Target, a bacterial SCP2 domain-containing protein: MIADIFASLDQHFQPQALQKPQSYYFSIDDQKKTVLLSPEGCRVEEGKTLENADCVCKTSAEFFLKVWNDCYQPSLSDFLTGRIKSNNPDMLKLFLRAFSK

Starting design, a 92-residue minibinder: GLRELIRKLKEALRAAKEGDEEALDEVAAYFEEFSELLEDDEEFYEKILKRYSEVMNKIDDEDGEDKYDERVKFKEELLEELEAEAEEEEEN

The predicted pose of the binder on its target:
């Protein structure tokens, strides 16, 4: 489930993947999560706790689980068709890399 | 090629704007083809992603589900940026 994935993010976080603190907002169907990544750790907050996160991602639970559980890398067509939306696809890729996806 | 694909995208989006909901399936198929054309051109791929990010930064998506008219407008704005980038590639 989406909630379980985000609840355990700190257990899989690889801080060496980051050069600086980064903030993310995920809107995955009815699940809204704010994730703060820094070299000191990974922190997950419920809902939108930052007005302007560095990277915003909106997608379906089905698509996110495909990315997360099946190690599917979102393609350009996924973004163009809207199966996944982000203002910063490069930061989204860094997020996935920070959790070995 | 690319110009023909852009022309097909414009036609499908025009139909979708007039209420032909099946045309959005054609738009999706044409965007799949667009993505496939870029697989071997990393520089152009990155330029397209930059244009996409610029469109996404203009759109306020905070408050809910996309309405049909807004989904069509988003794809039209994206296509305008993709066409502009394609024209720059032809000139350079």
């Amino acid at each position: 489930m989406i909630a379980d994935i985000f609840a355990s993010l700190d257990q899989h976080f690889q801080p060496q993947a980051l050069q600086k603190p980064q903030s993310y907002y995920f809107s995955i169907d009815d699940q809204k999560k704010t994730v703060l990544l820094s070299p000191e750790g990974c922190r997950v907050e419920e809902g939108k706790t930052l007005e302007n996160a560095d990277c915003v991602c909106k997608t379906s639970a089905e698509f996110f689980l495909k990315v997360w559980n099946d190690c599917y890398q979102p393609s350009l067509s996924d973004f163009l068709t809207g199966r996944i939306k982000s203002n910063n696809p490069d930061m989204l890729k860094l997020f996935l890399r920070a959790f070995s996806k | 090629g690319l110009r023909e694909l852009i022309r097909k995208l414009k036609e499908a989006l025009r139909a979708a704007k007039e209420g032909d909901e099946e045309a959005l399936d054609e738009v999706a198929a044409y965007f799949e083809e667009f993505s496939e054309l870029l697989e071997d051109d990393e520089e152009f791929y990155e330029k397209i992603l930059k244009r996409y990010s610029e469109v996404m930064n203009k759109i306020d998506d905070e408050d809910g589900e996309d309405k049909y008219d807004e989904r069509v407008k988003f794809k039209e704005e994206l296509l305008e940026e993709l066409e502009a980038e394609a024209e720059e590639e032809e000139e350079n």

The site combined a helical patch of the target (Leu76, Ser77, Phe79, Leu80, Thr81 and Pro89), the loop from Gly82 to Asn87, and nearby strand residues Tyr25, Ser27, Val56 and Lys58, with Lys48 on another loop. The binder met it with helices 2, 3 and 4 and the loop after helix 3.

Every structure and every gain, loss or tie described here was computed, not measured. At each step, replacements were made in the incumbent, the best design so far, and the result was compared with it.

## Step 1: E32K

Binder Glu32, in helix 2, packed against and hydrogen-bonded to target Ser77 and formed a salt bridge with target Arg83. With lysine there, predicted affinity decreased, and the replacement was dropped. Lys32 only grazed the target's Ser77 and Thr81, and binder Ser35 lost its hydrogen bond to Ser77. The loosened hold around Ser77 may have mattered more than the charge reversal itself.

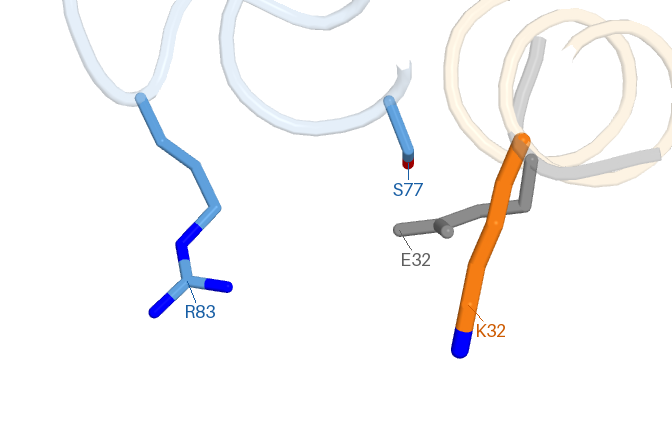
E32K beside target Ser77 and Arg83, with the old side chain in gray, the new one in orange and target residues in blue. Throughout, dashed lines are the polar contacts of just the one model drawn; the discussion ignores those that don't recur across predictions.

## Step 2: E32N/S35F/L38Y/M56Q

Binder Glu32 and Ser35 held target Ser77, Leu38 brushed target Leu76, and Met56 lay against the target's Lys85, Ser86 and Asn87. The variant was far less likely to bind, by the model, and was discarded. It could not be placed reliably on the target. Two added aromatic rings may have crowded helix 2's contact face, but no single replacement could be blamed.

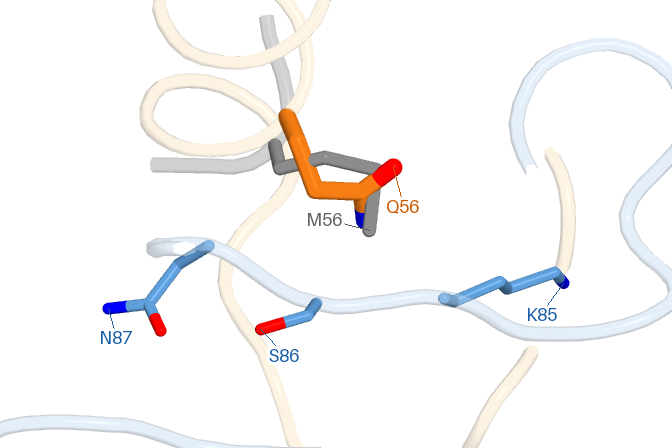
M56Q with target Lys85, Ser86 and Asn87.

## Step 3: S35N

Binder Ser35 sat against target Leu76 and Ser77, hydrogen-bonding to the Ser77 backbone. The asparagine variant was predicted to bind more weakly, so serine stayed. Asn35 bonded to the Leu76 backbone instead, while binder Lys75 lost its bond to target Thr81. This close approach between helices probably left little room for a larger side chain.

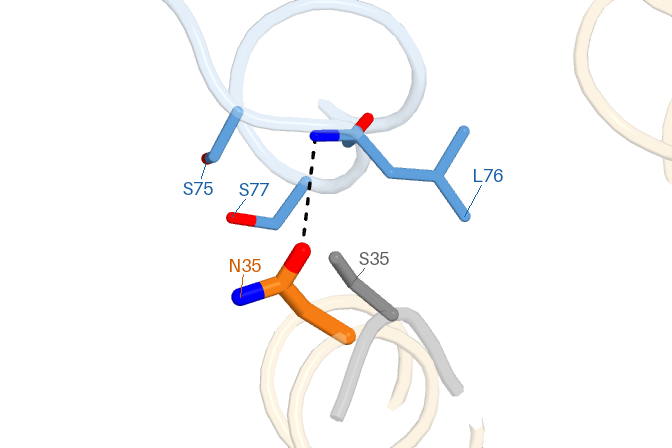
S35N with target Ser75, Leu76 and Ser77.

## Step 4: F34A

Binder Phe34, in helix 2, made only glancing contact with target Leu80. Cutting it back to alanine decreased predicted affinity, and the incumbent stood. Ala34 had no lasting target contact, and the binder's Phe31 and Lys75 both let go of target Thr81, with Lys75 bonding to Leu80 instead. The ring may have supported the binder's own helix packing.

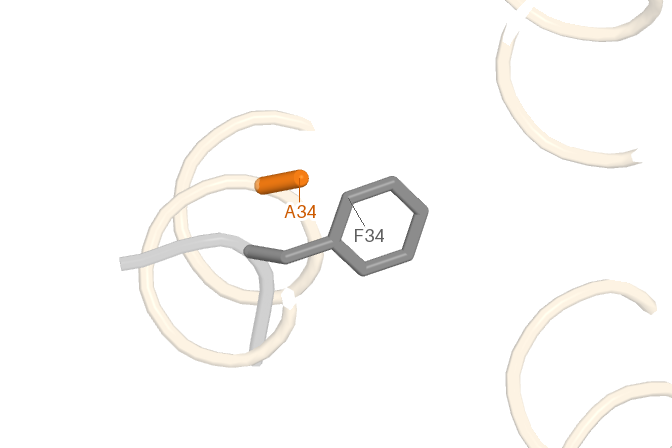
F34A, with the old binder laid onto the new pose and no target residue near enough to draw.

## Step 5: E32N/Y52S/G64E/L78F

Besides Glu32 at target Ser77 and Arg83, this step altered three binder contacts. Tyr52 packed against target Phe79 and Pro89 and bonded to the Ser86 backbone, Gly64 bonded through its backbone to target Lys58, and Leu78 touched target Leu80. Predicted affinity decreased sharply, and the set was rejected. No dependable pose emerged. Losing a tyrosine that supplied both nonpolar surface and a hydrogen bond was one plausible cause among four.

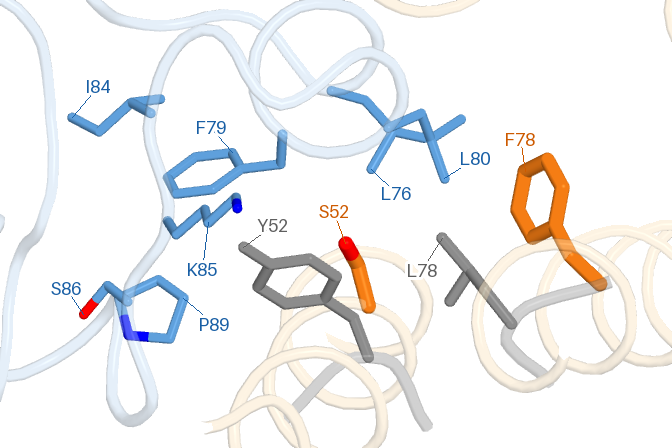
Y52S and L78F with target residues including Phe79, Leu80, Ser86 and Pro89.

## Step 6: E32Q/S35N/Y45F/L49I

Binder Glu32 and Ser35 engaged target Ser77, while Tyr45 and Leu49 in helix 3 covered target Leu76, with Leu49 also reaching Pro89. This combination was predicted to bind much more weakly and was set aside. Its position on the target was uncertain. Each replacement was chemically modest, but S35N had already been unfavorable alone, and all four clustered around the same two target residues.

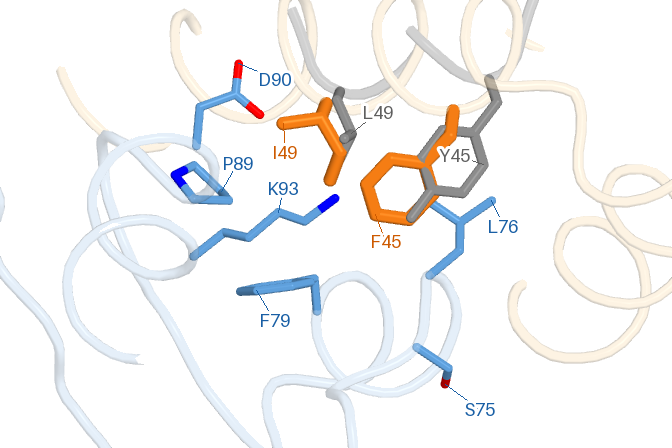
L49I and Y45F with target residues including Leu76, Phe79 and Pro89.

## Step 7: Y45A

Binder Tyr45 rested against target Leu76. Removing its ring left predicted affinity about the same, and the incumbent was retained. Ala45 hardly reached Leu76, and two hydrogen bonds to target Ser77 disappeared. However, binder Ile48 gained packing against target Leu80, and binder Asp66 gained a salt bridge with target Lys58. These shifts may have offset the losses.

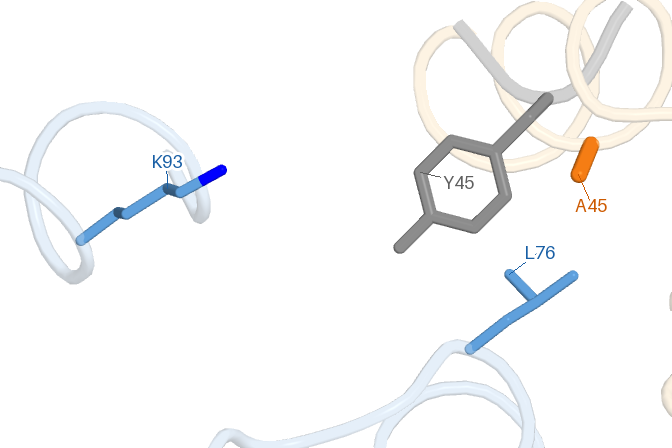
Y45A with target Leu76 and Lys93.

## Step 8: S35G/Y45A/M56F/E62V

Binder Ser35 and Tyr45 contacted target Leu76, with Ser35 also at Ser77. Met56 lay along target residues 85 to 87, and Glu62 formed a salt bridge with target Lys48. Predicted affinity increased, and all four replacements entered the incumbent.

Phe56 kept the loop contacts and added target Val56, while binder Val62 packed against the target's Tyr25, Val56 and Lys58. Gly35 and Ala45 touched the target only lightly. Binder Leu49 now reached target Phe79, and Asp60 paired with target Lys85. Wider nonpolar coverage of the strands was a likely benefit, though the step did not separate the four contributions.

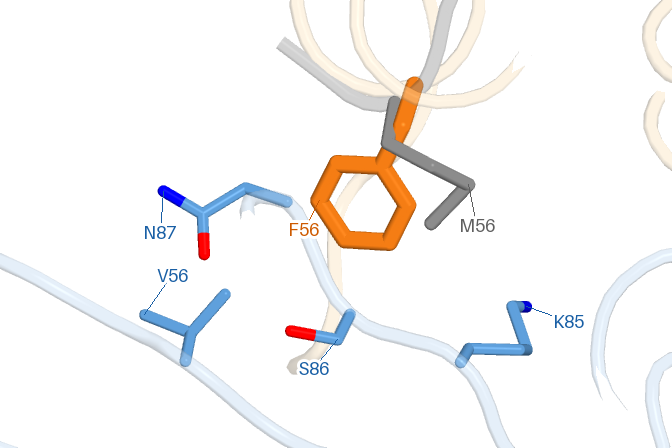
M56F with target Val56, Lys85, Ser86 and Asn87.

## Step 9: A86V

Binder Ala86, in helix 4, had no persistent contact with the target. The valine variant was more likely to bind, by the model, and became the incumbent. Val86 also stayed off the target, but binder Leu82 gained packing against target Leu80, and the binder's Glu36 backbone bonded to target Ser77. The Asp60 salt bridge was lost. The benefit was presumably indirect, perhaps through the seating of helix 4.

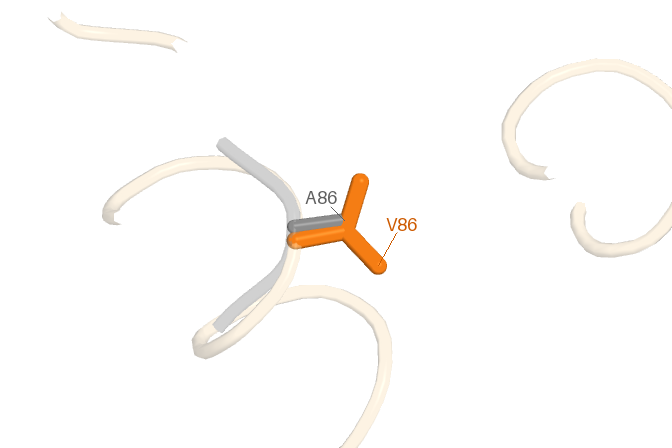
A86V, with no target residue close enough to be shown.

## Step 10: F31Y/N57M/D63E/L78M

Binder Phe31 and Leu78 packed against target Leu80, and Asn57 skimmed target Asn87. Binder Asp63 packed against and hydrogen-bonded to target Tyr25 and formed a salt bridge with target Lys48. The variant was predicted to bind more weakly and was not kept.

Tyr31 and Met78 still met Leu80, while Met57 had no stable contact. Glu63 made only loose contacts, and binder Val62 lost Tyr25. Glutamate's extra carbon may have spoiled a fit suited to aspartate, although D63E was not tested alone.

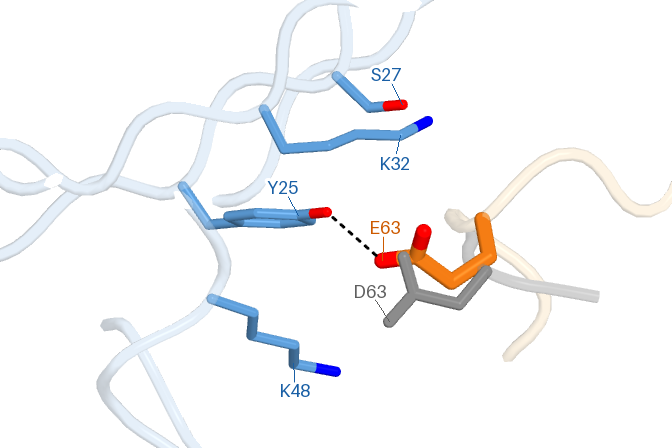
D63E with target Tyr25, Ser27, Lys32 and Lys48.

## Step 11: L13Y/D40G/I48V/I59Y

Of these binder residues, only Ile48 consistently touched the target, at Leu76 and Leu80. Predicted affinity decreased steeply, leaving the incumbent in place. Val48 kept both contacts, the other three stayed off the target, and only binder Leu82's packing against Leu80 was lost. The contacts did not explain so large a drop. The two bulky tyrosines may have disturbed the binder's fold.

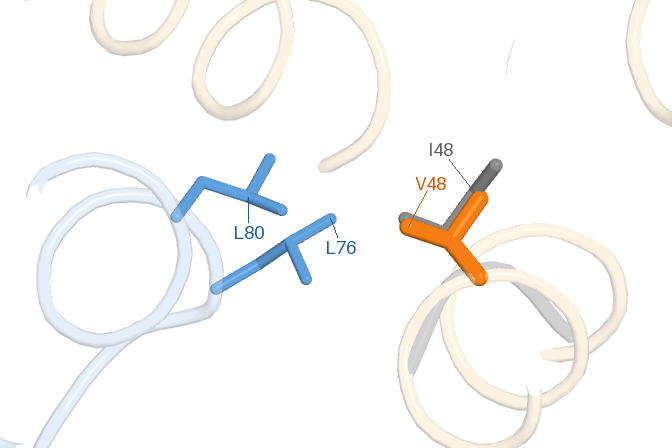
I48V with target Leu76 and Leu80.

## Step 12: E32K

In the incumbent, binder Glu32 still paired with target Arg83, but it now bonded to target Ser77 through its backbone. The lysine variant was about as likely to bind, by the model, and was not adopted. Lys32 lost the salt bridge but kept the backbone bond, and the other contacts held. Unlike in step 1, the hold on Ser77 apparently no longer depended on this side chain.

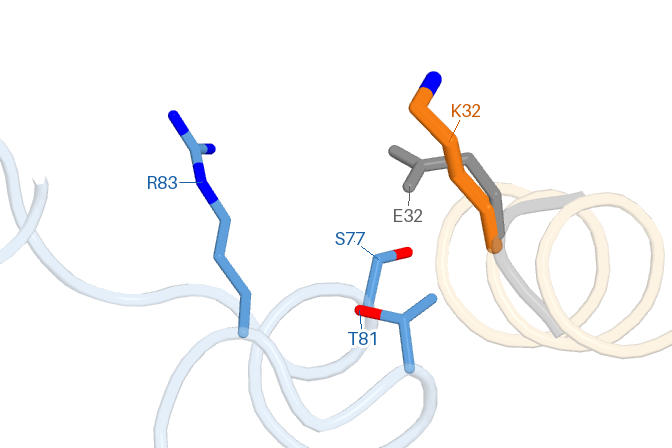
E32K with target Ser77, Thr81 and Arg83.

## Step 13: L82F

Binder Leu82, in helix 4, packed against target Leu80. Phenylalanine decreased predicted affinity, so leucine remained. Phe82 still touched Leu80, but binder Leu78, one turn away, no longer did. The larger ring probably displaced its neighbor from the shared contact.

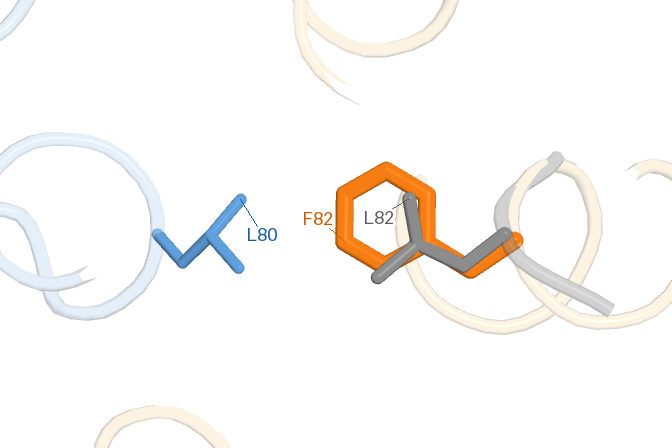
L82F with target Leu80.

## Step 14: S53P

Binder Ser53, in helix 3, hydrogen-bonded to the backbone of target Asn87. With proline, the design was far less likely to bind, by the model, and was rejected. Pro53 scarcely touched target Asn87 and Pro89. Binder Tyr52 lost its bond to target Ser86, and both backbone bonds to target Ser77 vanished. Proline lacks the amide hydrogen needed within a helix, so it probably distorted helix 3 and shifted the wider interface.

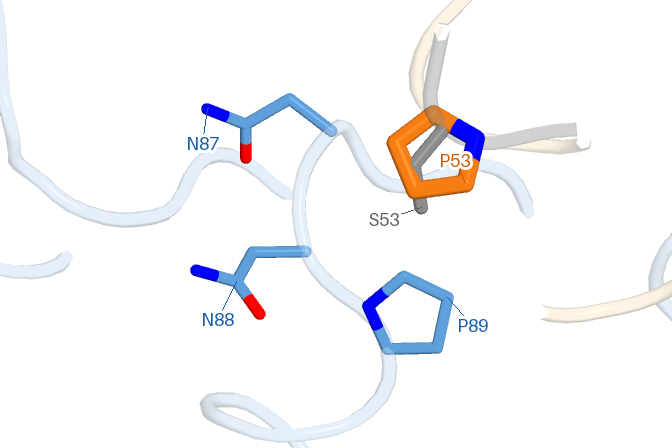
S53P with target Asn87, Asn88 and Pro89.

## Step 15: F31Y

Binder Phe31 lay against target Leu80. Adding a hydroxyl made no appreciable difference to predicted affinity, and phenylalanine was kept. Tyr31 made the same contact, suggesting that the ring was what mattered. F31Y was therefore unlikely to have caused the decrease in step 10 by itself.

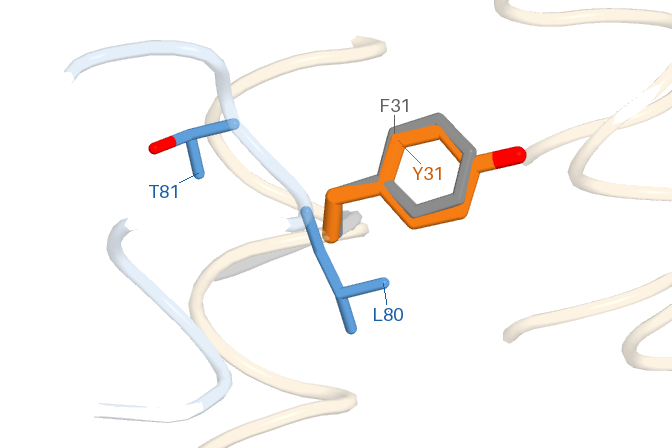
F31Y with target Leu80 and Thr81.

## Step 16: S53V

Binder Ser53 again began with its hydrogen bond to the target's Asn87 backbone. The valine variant was predicted to bind more tightly and took over as incumbent. Val53 packed against target Asn87 and Pro89, while binder Tyr52 gave up Pro89 and Phe31 regained target Thr81. A compact nonpolar group apparently suited this spot better than a hydroxyl. The lost hydrogen bond alone was thus an unlikely explanation for the proline result.

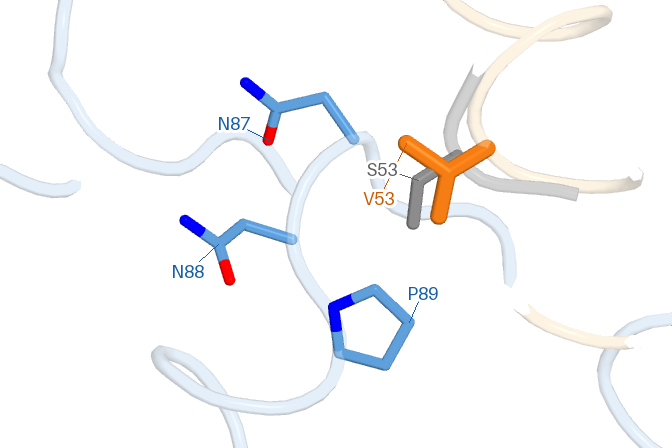
S53V with target Asn87, Asn88 and Pro89.

## Step 17: A28Q

Binder Ala28, in helix 2, just reached target Thr81. Predicted affinity was essentially unchanged with glutamine, which was not carried forward. Gln28 packed against Thr81 and binder Phe34 gained target Leu80, but Phe31 lost Thr81. The exchange of contacts seemed to bring no net benefit.

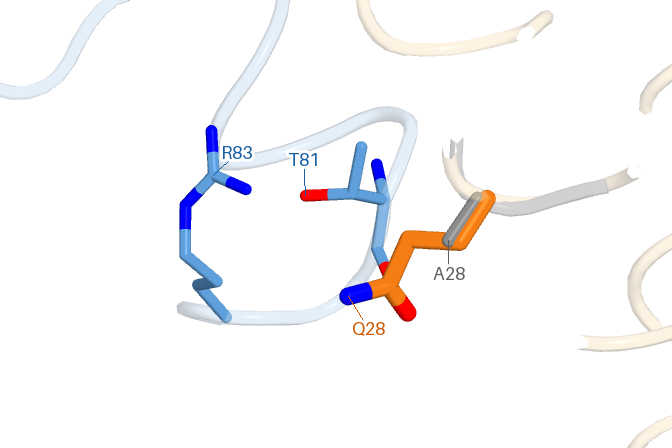
A28Q with target Thr81 and Arg83.

## Step 18: D40G

Binder Asp40 sat in the loop between helices 2 and 3, without a regular target contact. The glycine variant was predicted to bind about as tightly, and the incumbent stayed. No contacts changed. This tolerance suggested that the drop in step 11 arose mainly from the other replacements.

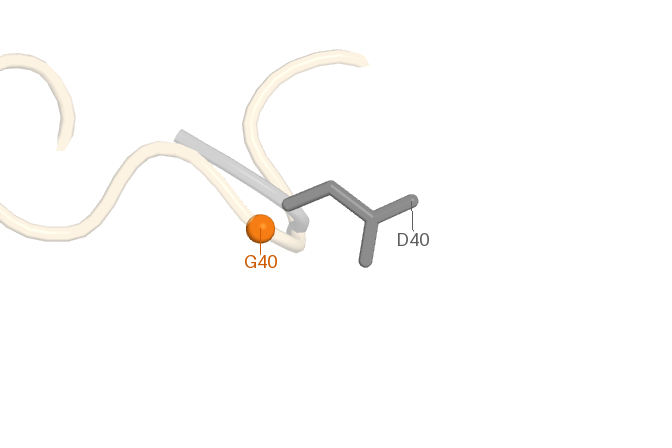
D40G, with no target residue within drawing range.

## Step 19: L78V

Binder Leu78 packed against target Leu80. Shortening it to valine made the design less likely to bind, by the model, and leucine was retained. Val78 barely reached Leu80, binder Ile48 lost that contact too, and binder Lys75 lost its bonds to the target's Leu80 and Thr81 backbones. Leucine's reach probably helped hold this whole cluster together.

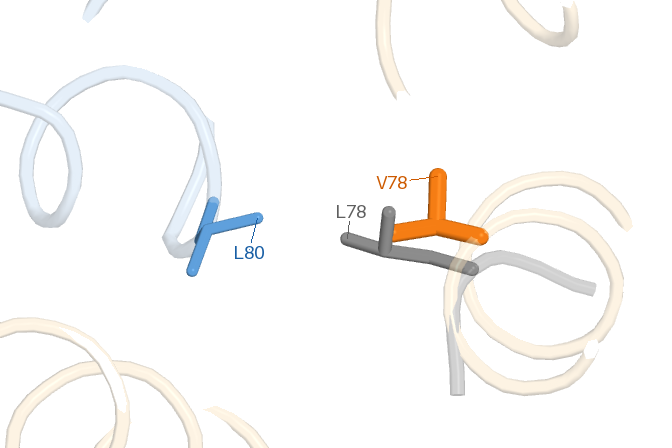
L78V with target Leu80.

## The final design and what the target favored

The best design was the incumbent from step 16, carrying S35G/Y45A/S53V/M56F/E62V/A86V. It was predicted to bind far more tightly than the start, with a confidently modelled interface.

Final sequence: GLRELIRKLKEALRAAKEGDEEALDEVAAYFEEFGELLEDDEEFAEKILKRYVEVFNKIDDVDGEDKYDERVKFKEELLEELEAEVEEEEEN

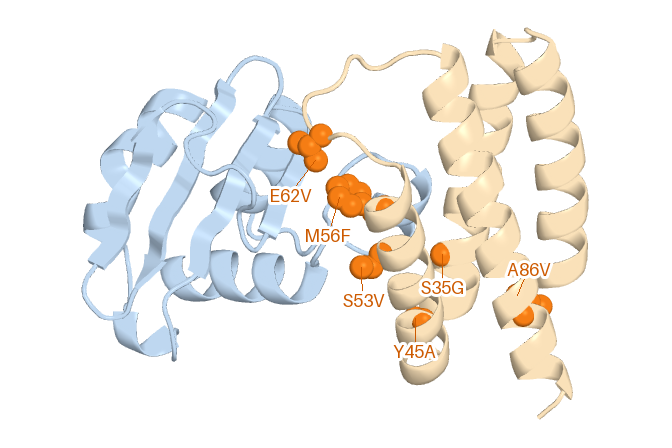
The whole final complex, with the target in pale blue, the binder in pale orange and side chains that differ from the start as orange spheres.

The predictions favored nonpolar coverage of the target's Leu76, Phe79, Leu80 and Pro89. Binder Phe31, Leu38, Ile48, Leu49, Tyr52, Leu78 and Leu82 supplied it. Size mattered around Leu80: leucine was preferred to valine at binder position 78 and to phenylalanine at 82, whereas position 31 accepted either phenylalanine or tyrosine. Valine at 53 suited target Asn87 and Pro89. Binder Phe56 and Val62 extended the packing onto the target's strands, although they were favored only as part of a group.

Polar contacts bordered this surface. Binder Asp63 met target Tyr25 and Lys48, Asp60 paired with target Lys85, and Tyr52 and Lys75 bonded to the target backbone. Helix 2 held target Ser77 through its own backbone, with a small residue at 35, and the Glu32 salt bridge to target Arg83 was dispensable in that setting.

Away from the main contacts, the predictions favored valine at binder position 86 and keeping the ring at 34. They argued against larger side chains at 35, proline within helix 3, and replacements that unsettled the cluster around target Leu80.